How can a small protein cover a patch of greasy side chains while also accommodating the charged and polar groups around it? That was the problem posed by a mostly helical site on a PIN domain protein from Burkholderiaceae, where valines, alanines and aromatic rings lay among glutamates and arginines. Every structure and outcome described here was computed, and none was measured.

Target sequence: MIGLDTNVLVRYFAQDDKVQSARATALIESLSVETPGYVTQVALVELVWVMTRAYSAAREDVATIIEALLRAKDFSVENSEVVWKALKVFASTKAASLIA

Starting minibinder, 94 residues: DDLERELFEALAKFMEQAPKASDEEADRLFREVIRRLREFKRRIDEDEEEGELEAARRKRRIYEMATFMLLVFLLMFGDLMDRASDDDDDDAAQ

Folding the sequences together gives this model.
């Protein structure tokens, strides 16, 4: 199990630095069910912050990134049930906004 | 304890002040919350290593609640004022 910090995740999803993003991609592509990447709750929170504030990612896009991490077999998300609950709150608020 | 109180004080300050703050100040407030969360997690790990399992479980529930609140806040309110200012002609859309 390999710990993935926020910098690795940002380089991978933003693809904003030729050398560092390539290194992040190589690391993430080396993950497997036998050697998964570990994502802490703090790293997820930092990822959301950086993607939305520094890269102007839409909230829906960030939620999709988080869901992809939760569903991927070669990632292990700390206390994933808490993270799923946060995504469900977000989805519910979006549905309520459509009704209003 | 003092560690729990300081964590929620930092979180409350971030949630109250960041939407009204400059990008620089909002980032500073956010990093303080992150620093407190990391310190709190370190204390959980220490409690587990010392065999203080009930204290560790209590702190873990608090840690999970704080990170849940923060994650929901960021997903729902992280870009709080920018969309509301679409009608502002002073924002030159540049």
């Amino acid at each position: 199990m390999i710990g993935l910090d926020t910098n690795v995740l940002v380089r991978y999803f933003a693809q904003d630095d030729k050398v560092q993003s390539a290194r992040a991609t190589a690391l993430i592509e080396s993950l497997s069910v036998e050697t998964p990447g570990y994502v802490t709750q703090v790293a997820l929170v930092e990822l959301v912050w950086v993607m939305t504030r520094a890269y102007s990612a839409a909230r829906e896009d960030v939620a999709t990134i988080i869901e992809a991490l939760l569903r991927a077999k070669d990632f292990s998300v700390e206390n994933s049930e808490v993270v799923w609950k946060a995504l469900k709150v977000f989805a519910s608020t979006k549905a309520a906004s459509l009704i209003a | 304890d003092d560690l729990e109180r300081e964590l929620f004080e930092a979180l409350a300050k971030f949630m109250e002040q960041a939407p009204k703050a400059s990008d620089e100040e909002a980032d500073r407030l956010f990093r303080e919350v992150i620093r407190r969360l990391r310190e709190f997690k370190r204390r959980i790990d220490e409690d587990e290593e010392e065999g203080e399992l009930e204290a560790a479980r209590r702190k873990r529930r608090i840690y999970e609640m704080a990170t849940f609140m923060l994650l929901v806040f960021l997903l729902m309110f992280g870009d709080l004022m920018d969309r509301a200012s679409d009608d502002d002609d002073d924002d030159a859309a540049q």

The binder met the site mainly through two helices. Helix 2 ran along the target's V42, E46 and W49, while helix 3 covered the target's V45 and V48 and the helical face from V82 to T93. All replacements were made in the binder, and each trial was built on, and compared with, the best design so far.

Trial 1 made the replacements D27E and M76V, and predicted affinity was higher. In helix 2, the longer glutamate kept the hydrogen bond to target W49 and also lay against that residue. In helix 3, valine retained methionine's contact with target T93 and added F90. Binder D82 also gained a salt bridge to target R59. Better packing around either aromatic ring could explain the gain, and both replacements were carried forward.

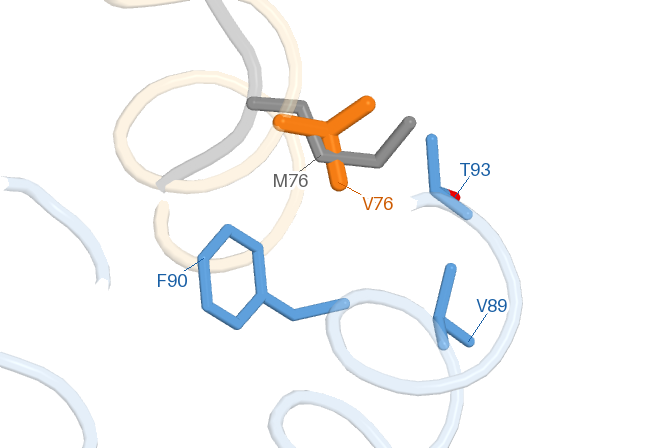
M76V is shown with target V89, F90 and T93, with the old side chain gray, the new one orange and the target's residues blue. Here and below, any dashes link polar atoms that lie close in one sampled model; some don't hold up in repeat predictions, and the text doesn't count them.

Trial 2 combined R31H and L37R in helix 2 and was predicted to be deleterious. Histidine lost the arginine's salt bridge to target E46. At position 37, where leucine had rested on target V42, arginine only grazed V42 and Q41. Either the broken ion pair or a charge placed beside valine might have been responsible.

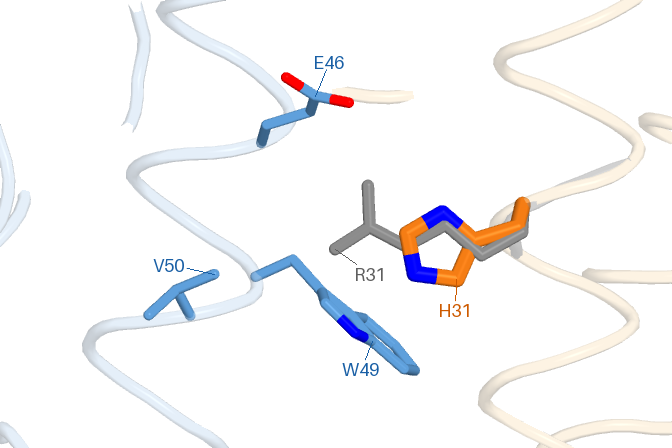
R31H is shown with target E46, W49 and V50.

With F30M, F68R and L71K, trial 3 was expected to give a much weaker binder. The complex could not be modelled reliably, so only the old contacts offered clues. Binder F68 and L71 had covered a largely nonpolar target surface including V45, V82, V83 and A86. Burying two positive charges there would probably carry a heavy cost, because charged groups resist losing their water.

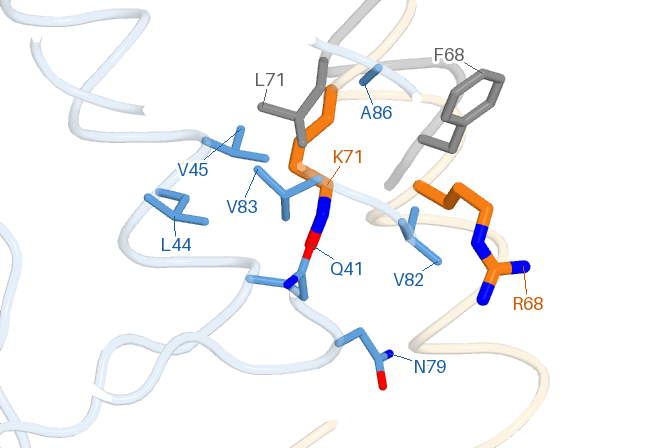
L71K and F68R are shown with target residues including V45, V82, V83 and A86.

Trial 4 made F30V alone, and predicted affinity was essentially unchanged. The helix 2 phenylalanine had spanned target V45, E46 and W49, whereas valine reached only W49. The full ring seemed dispensable, although a new hydrogen bond from binder Y63 to target E78 may have compensated. F30 was retained.

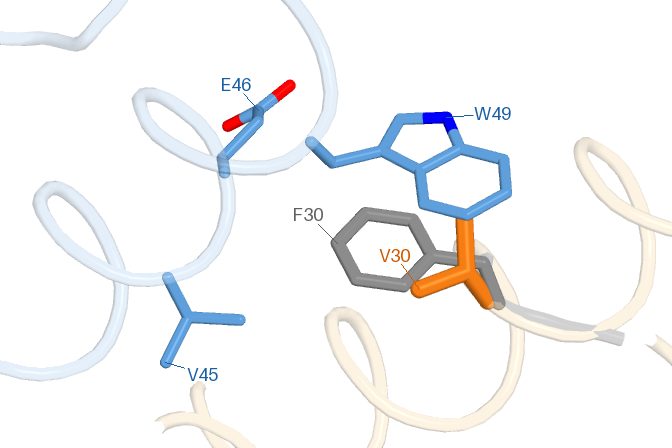
F30V is shown with target V45, E46 and W49.

In trial 5, L75V gave far lower predicted affinity. This helix 3 leucine had touched both V48 and F90 of the target. Valine kept F90 and met R59 but lost V48, and the neighbouring binder L74 lost its backbone hydrogen bond to target R59. Valine is shorter and branches closer to the backbone, so the position appeared to need a particular shape as well as hydrophobicity.

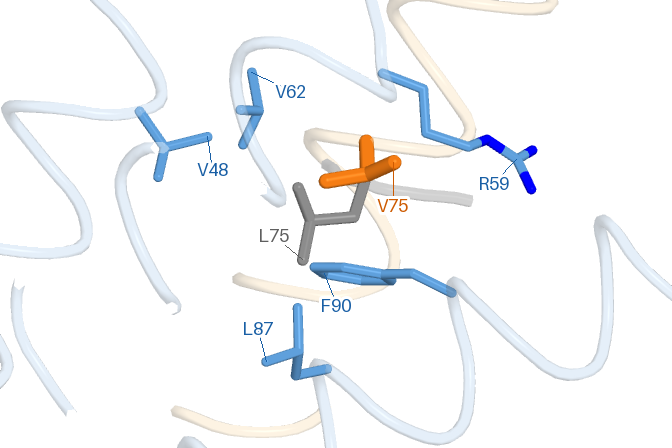
L75V is shown with target V48, R59, V62, L87 and F90.

Trial 6 paired F30T with L74A and was predicted to be strongly deleterious. Threonine kept only target W49, as valine had, while alanine in helix 3 no longer reached target V48. Binder E27 and R31 also lost their polar bonds to the target. Since F30V had been tolerated, uncovering V48 was a plausible cause, though threonine's polarity could have contributed.

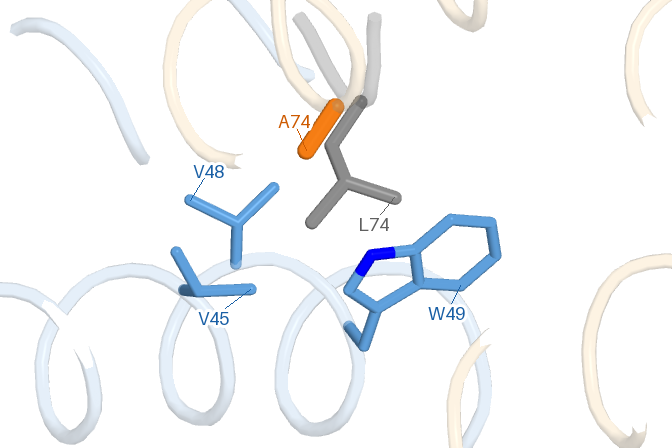
L74A is shown with target V45, V48 and W49.

K41N and Y63W, in trial 7, were predicted to be neutral together. Asparagine gave up a salt bridge from helix 2 to target E78, while tryptophan in helix 3 extended tyrosine's contact with target V42 to Q41 and E78. The loss and gain may have cancelled, and neither replacement was kept.

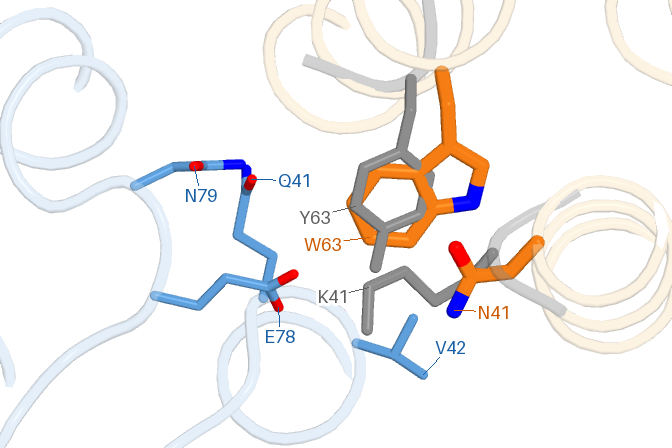
Y63W and K41N are shown with target Q41, V42, E78 and N79.

Trial 8 introduced F30K and F68L, and predicted affinity was lower. Lysine formed a salt bridge with target E46, but binder R31 lost its own, so one ion pair merely displaced another. Leucine at 68 no longer reached target V89, and position 30 lost target V45, suggesting that packing had been sacrificed for little return.

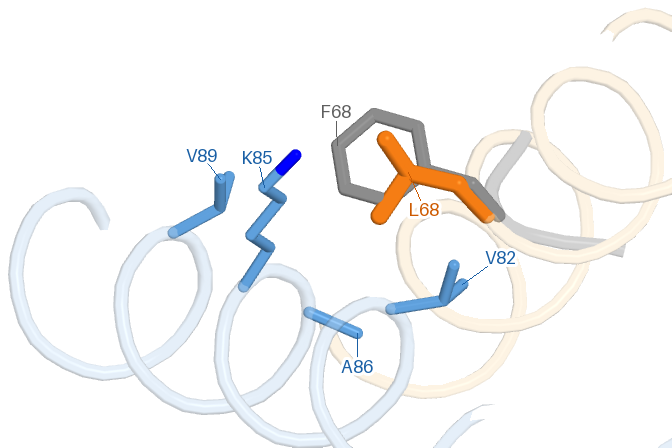
F68L is shown with target V82, K85, A86 and V89.

The single replacement T67I in trial 9 was expected to make a stronger binder. Threonine in helix 3 had hydrogen-bonded to target Q41. Isoleucine gave up that bond, stayed against Q41 and added target V45. An interface hydrogen bond must compete with bonds to water, so covering more nonpolar surface was probably worth more here. T67I joined the best design so far.

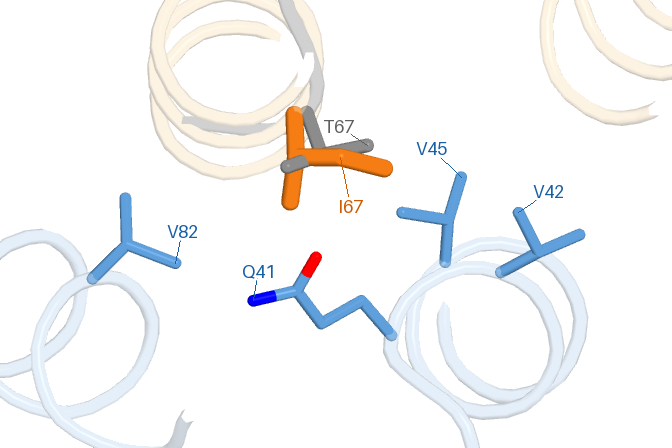
T67I is shown with target Q41, V42, V45 and V82.

Trial 10 placed E27Q, F30I and L37Q in helix 2, and predicted affinity was much lower. Binder Q27 kept its hydrogen bond to target W49 without the packing, I30 touched only that tryptophan, and Q37 scarcely reached target V42. Salt bridges to target E46 and E78 also disappeared, suggesting a loosening along the whole helix.

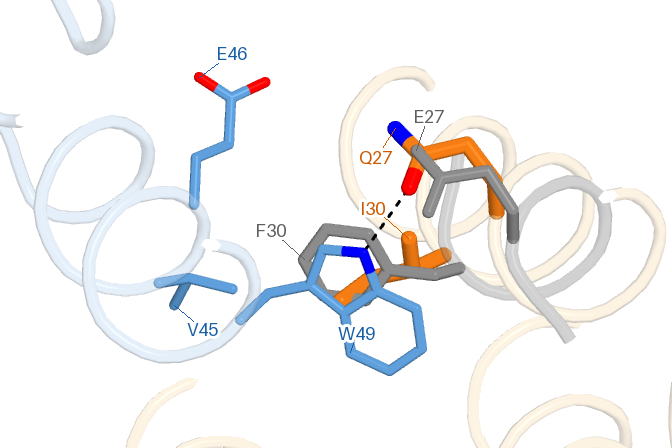
F30I and E27Q are shown with target V45, E46 and W49.

For trial 11, E64R, V72Y and D82Y were together predicted to be deleterious. Arginine lost glutamate's hydrogen bond to target N79. Tyrosine at 72 traded target A86 for F90, perhaps being too bulky for valine's place, and tyrosine in the binder's loop at 82 forfeited the salt bridge to target R59. The separate costs could not be resolved.

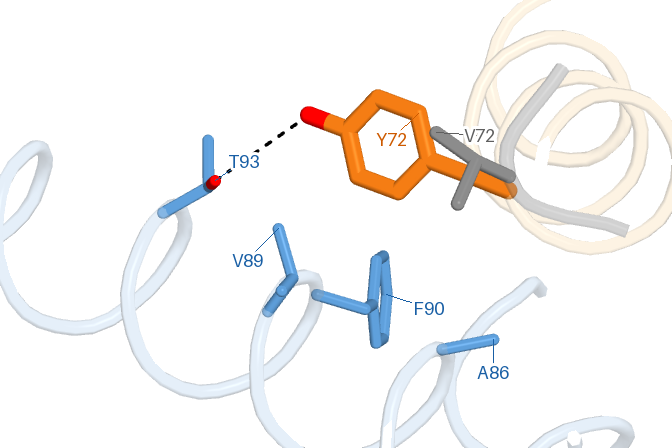
V72Y is shown with target A86, V89, F90 and T93.

Trial 12, with L37K and D79S, was expected to yield a far weaker binder. Lysine abandoned leucine's contact with target V42, and binder I34 lost that valine too, while binder K41 lost its salt bridge. Serine removed only a glancing contact with target R59. Suspicion therefore fell on position 37, although no trial changed it alone.

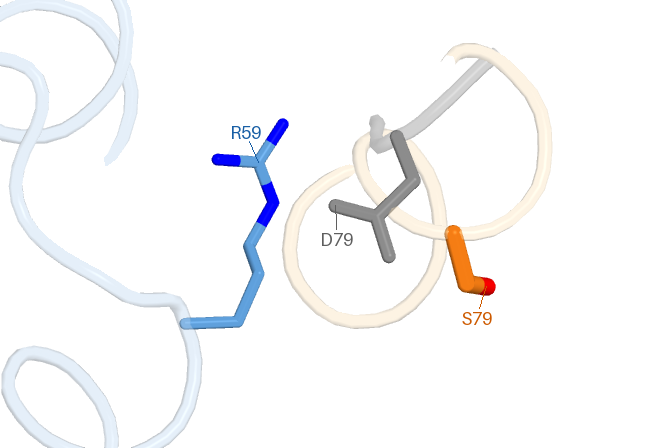
D79S is shown with target R59.

In trial 13, F30W and L71M left predicted affinity about the same. Tryptophan covered the same target residues as phenylalanine, and methionine kept target V45, V83 and A86 while adding L44. Some helix 2 contacts were lost elsewhere. Both positions seemed able to accept another large nonpolar side chain, but the pair was not adopted.

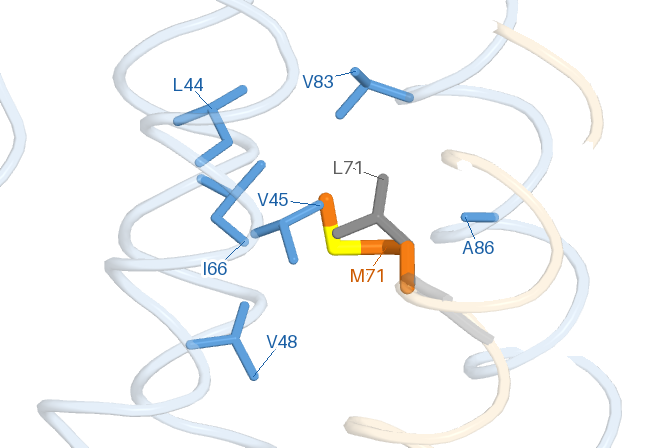
L71M is shown with target residues including L44, V45, V83 and A86.

Trial 14 brought together Y63T, L70W and D82H, with sharply lower predicted affinity. Threonine, like tyrosine before it, made little contact, and histidine lost the salt bridge to target R59. Tryptophan in helix 3 still touched only target V45, but the binder shifted and its E64 lost the hydrogen bond to target N79. The large ring may have wedged the helix out of place.

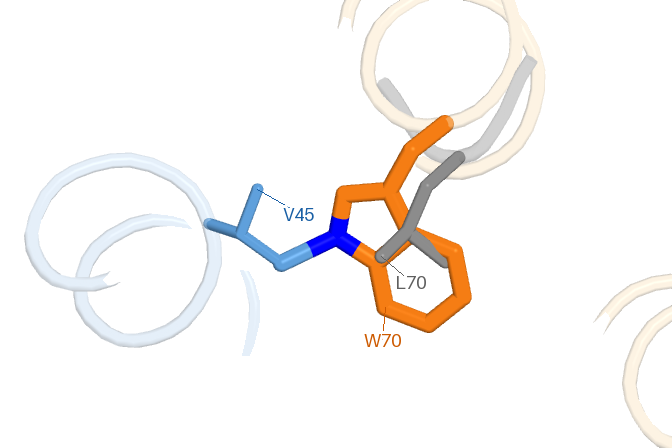
L70W is shown with target V45.

R60Q, the sole replacement in trial 15, was predicted to be neutral and was not kept. Arginine in helix 3 had brushed target E78, and glutamine brushed target N79 instead. With so little contact either way, there was probably little to gain or lose.

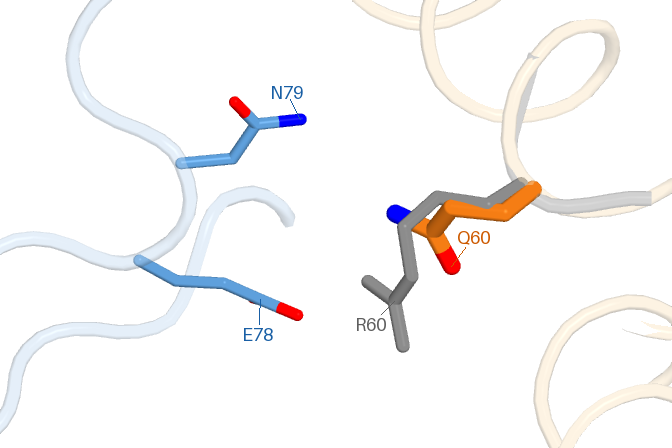
R60Q is shown with target E78 and N79.

Trial 16 combined K41M and L75Y, and a much weaker binder was expected. Methionine lost the salt bridge to target E78. Tyrosine reached target R59 and V62 and hydrogen-bonded to the backbone of F90, yet lost V48, while binder V72 and V76 each lost some packing. As with L75V, new contacts apparently failed to make up for leucine's fit, though K41M may have shared the blame.

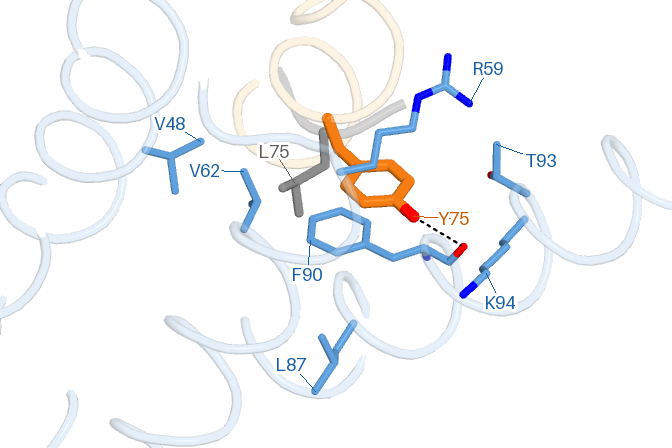
L75Y is shown with target residues including V48, R59, V62 and F90.

Trial 17 made K13A, E48R and L80F, which were predicted to be beneficial. Binder positions 13 and 48, in helices 1 and 2, had no lasting target contact before or after. In helix 3, phenylalanine at 80 settled against target W49, where leucine had made no stable contact. Target R53 also switched its salt bridge from binder D23 to E27. The aromatic contact was the most direct explanation, but it was not isolated. All three were carried forward.

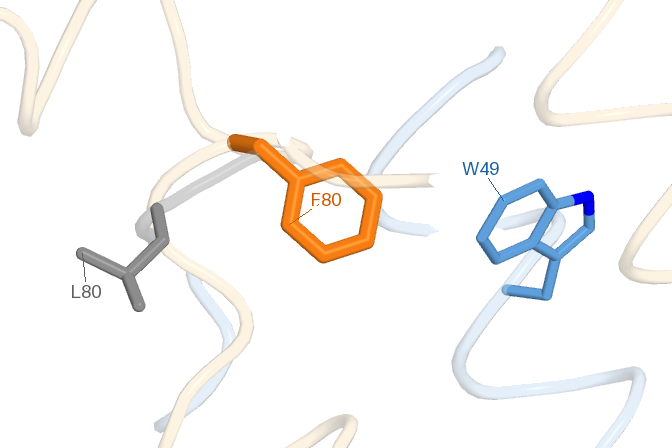
L80F is shown with target W49.

In trial 18, F30L, G78L and D79P lowered predicted affinity. Leucine at 30 kept only target W49. Leucine at 78 gained target W49 and R53, but binder E27 lost its polar bonds to both. Proline removed the salt bridge that binder D79 by then made with target R59 and, lacking a backbone amide hydrogen, may also have disturbed helix 3.

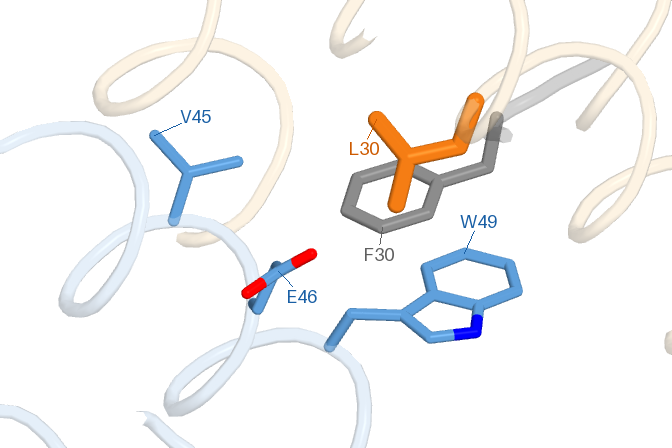
F30L is shown with target V45, E46 and W49.

Trial 19 put E64F and M81T into helix 3 and was expected to give a weaker binder. Phenylalanine preserved glutamate's packing but could not hydrogen-bond to target Q41 and N79. Methionine had lain across target W49, T52, R53 and R59, and threonine held none of them. Either loss could have accounted for the result.

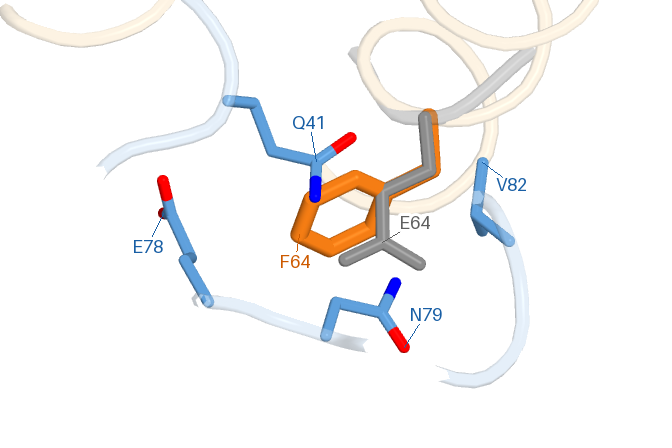
E64F is shown with target Q41, E78, N79 and V82.

The best design overall came from trial 17 and carried K13A, D27E, E48R, T67I, M76V and L80F. Its predicted affinity was far higher than that of the start, and its interface was modelled with confidence.

Final sequence: DDLERELFEALAAFMEQAPKASDEEAERLFREVIRRLREFKRRIDEDREEGELEAARRKRRIYEMAIFMLLVFLLVFGDFMDRASDDDDDDAAQ

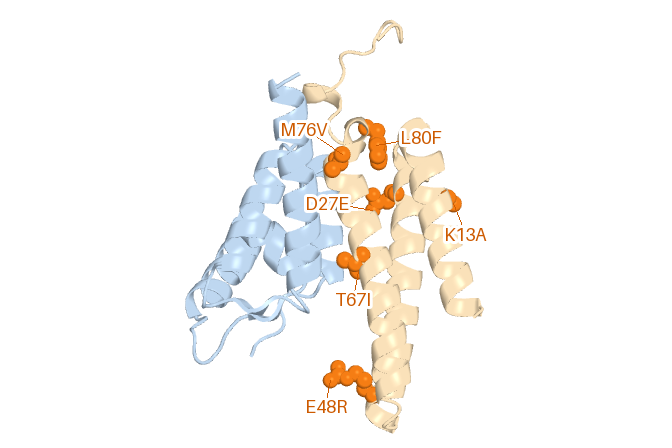
The whole final complex is shown with the target pale blue, the binder pale orange and the side chains that differ from the start as orange spheres.

Taken together, the predictions favored a closely fitted nonpolar face on binder helix 3. The clearest evidence supported leucine at 75, against target V48 and F90, and isoleucine over threonine at 67, beside target Q41. Combined replacements also pointed to leucines at 70 and 74, phenylalanine at 68, leucine or methionine at 71 and compact valines at 72 and 76. Binder F80 and M81 helped surround target W49. On helix 2, leucine at 37 suited target V42, while position 30 tolerated nonpolar side chains of quite different sizes.

Around that core, the predictions favored matched polar partners: binder E27 for target W49 and R53, binder R31 for target E46, binder E64 for target Q41 and N79, and binder aspartates at 79 and 82 for target R59. They argued against shortening L75 and, less directly, against charges at 68 and 71, polar residues at 37, bulky rings at 70, 72 or 75, and trimming 74 or 81.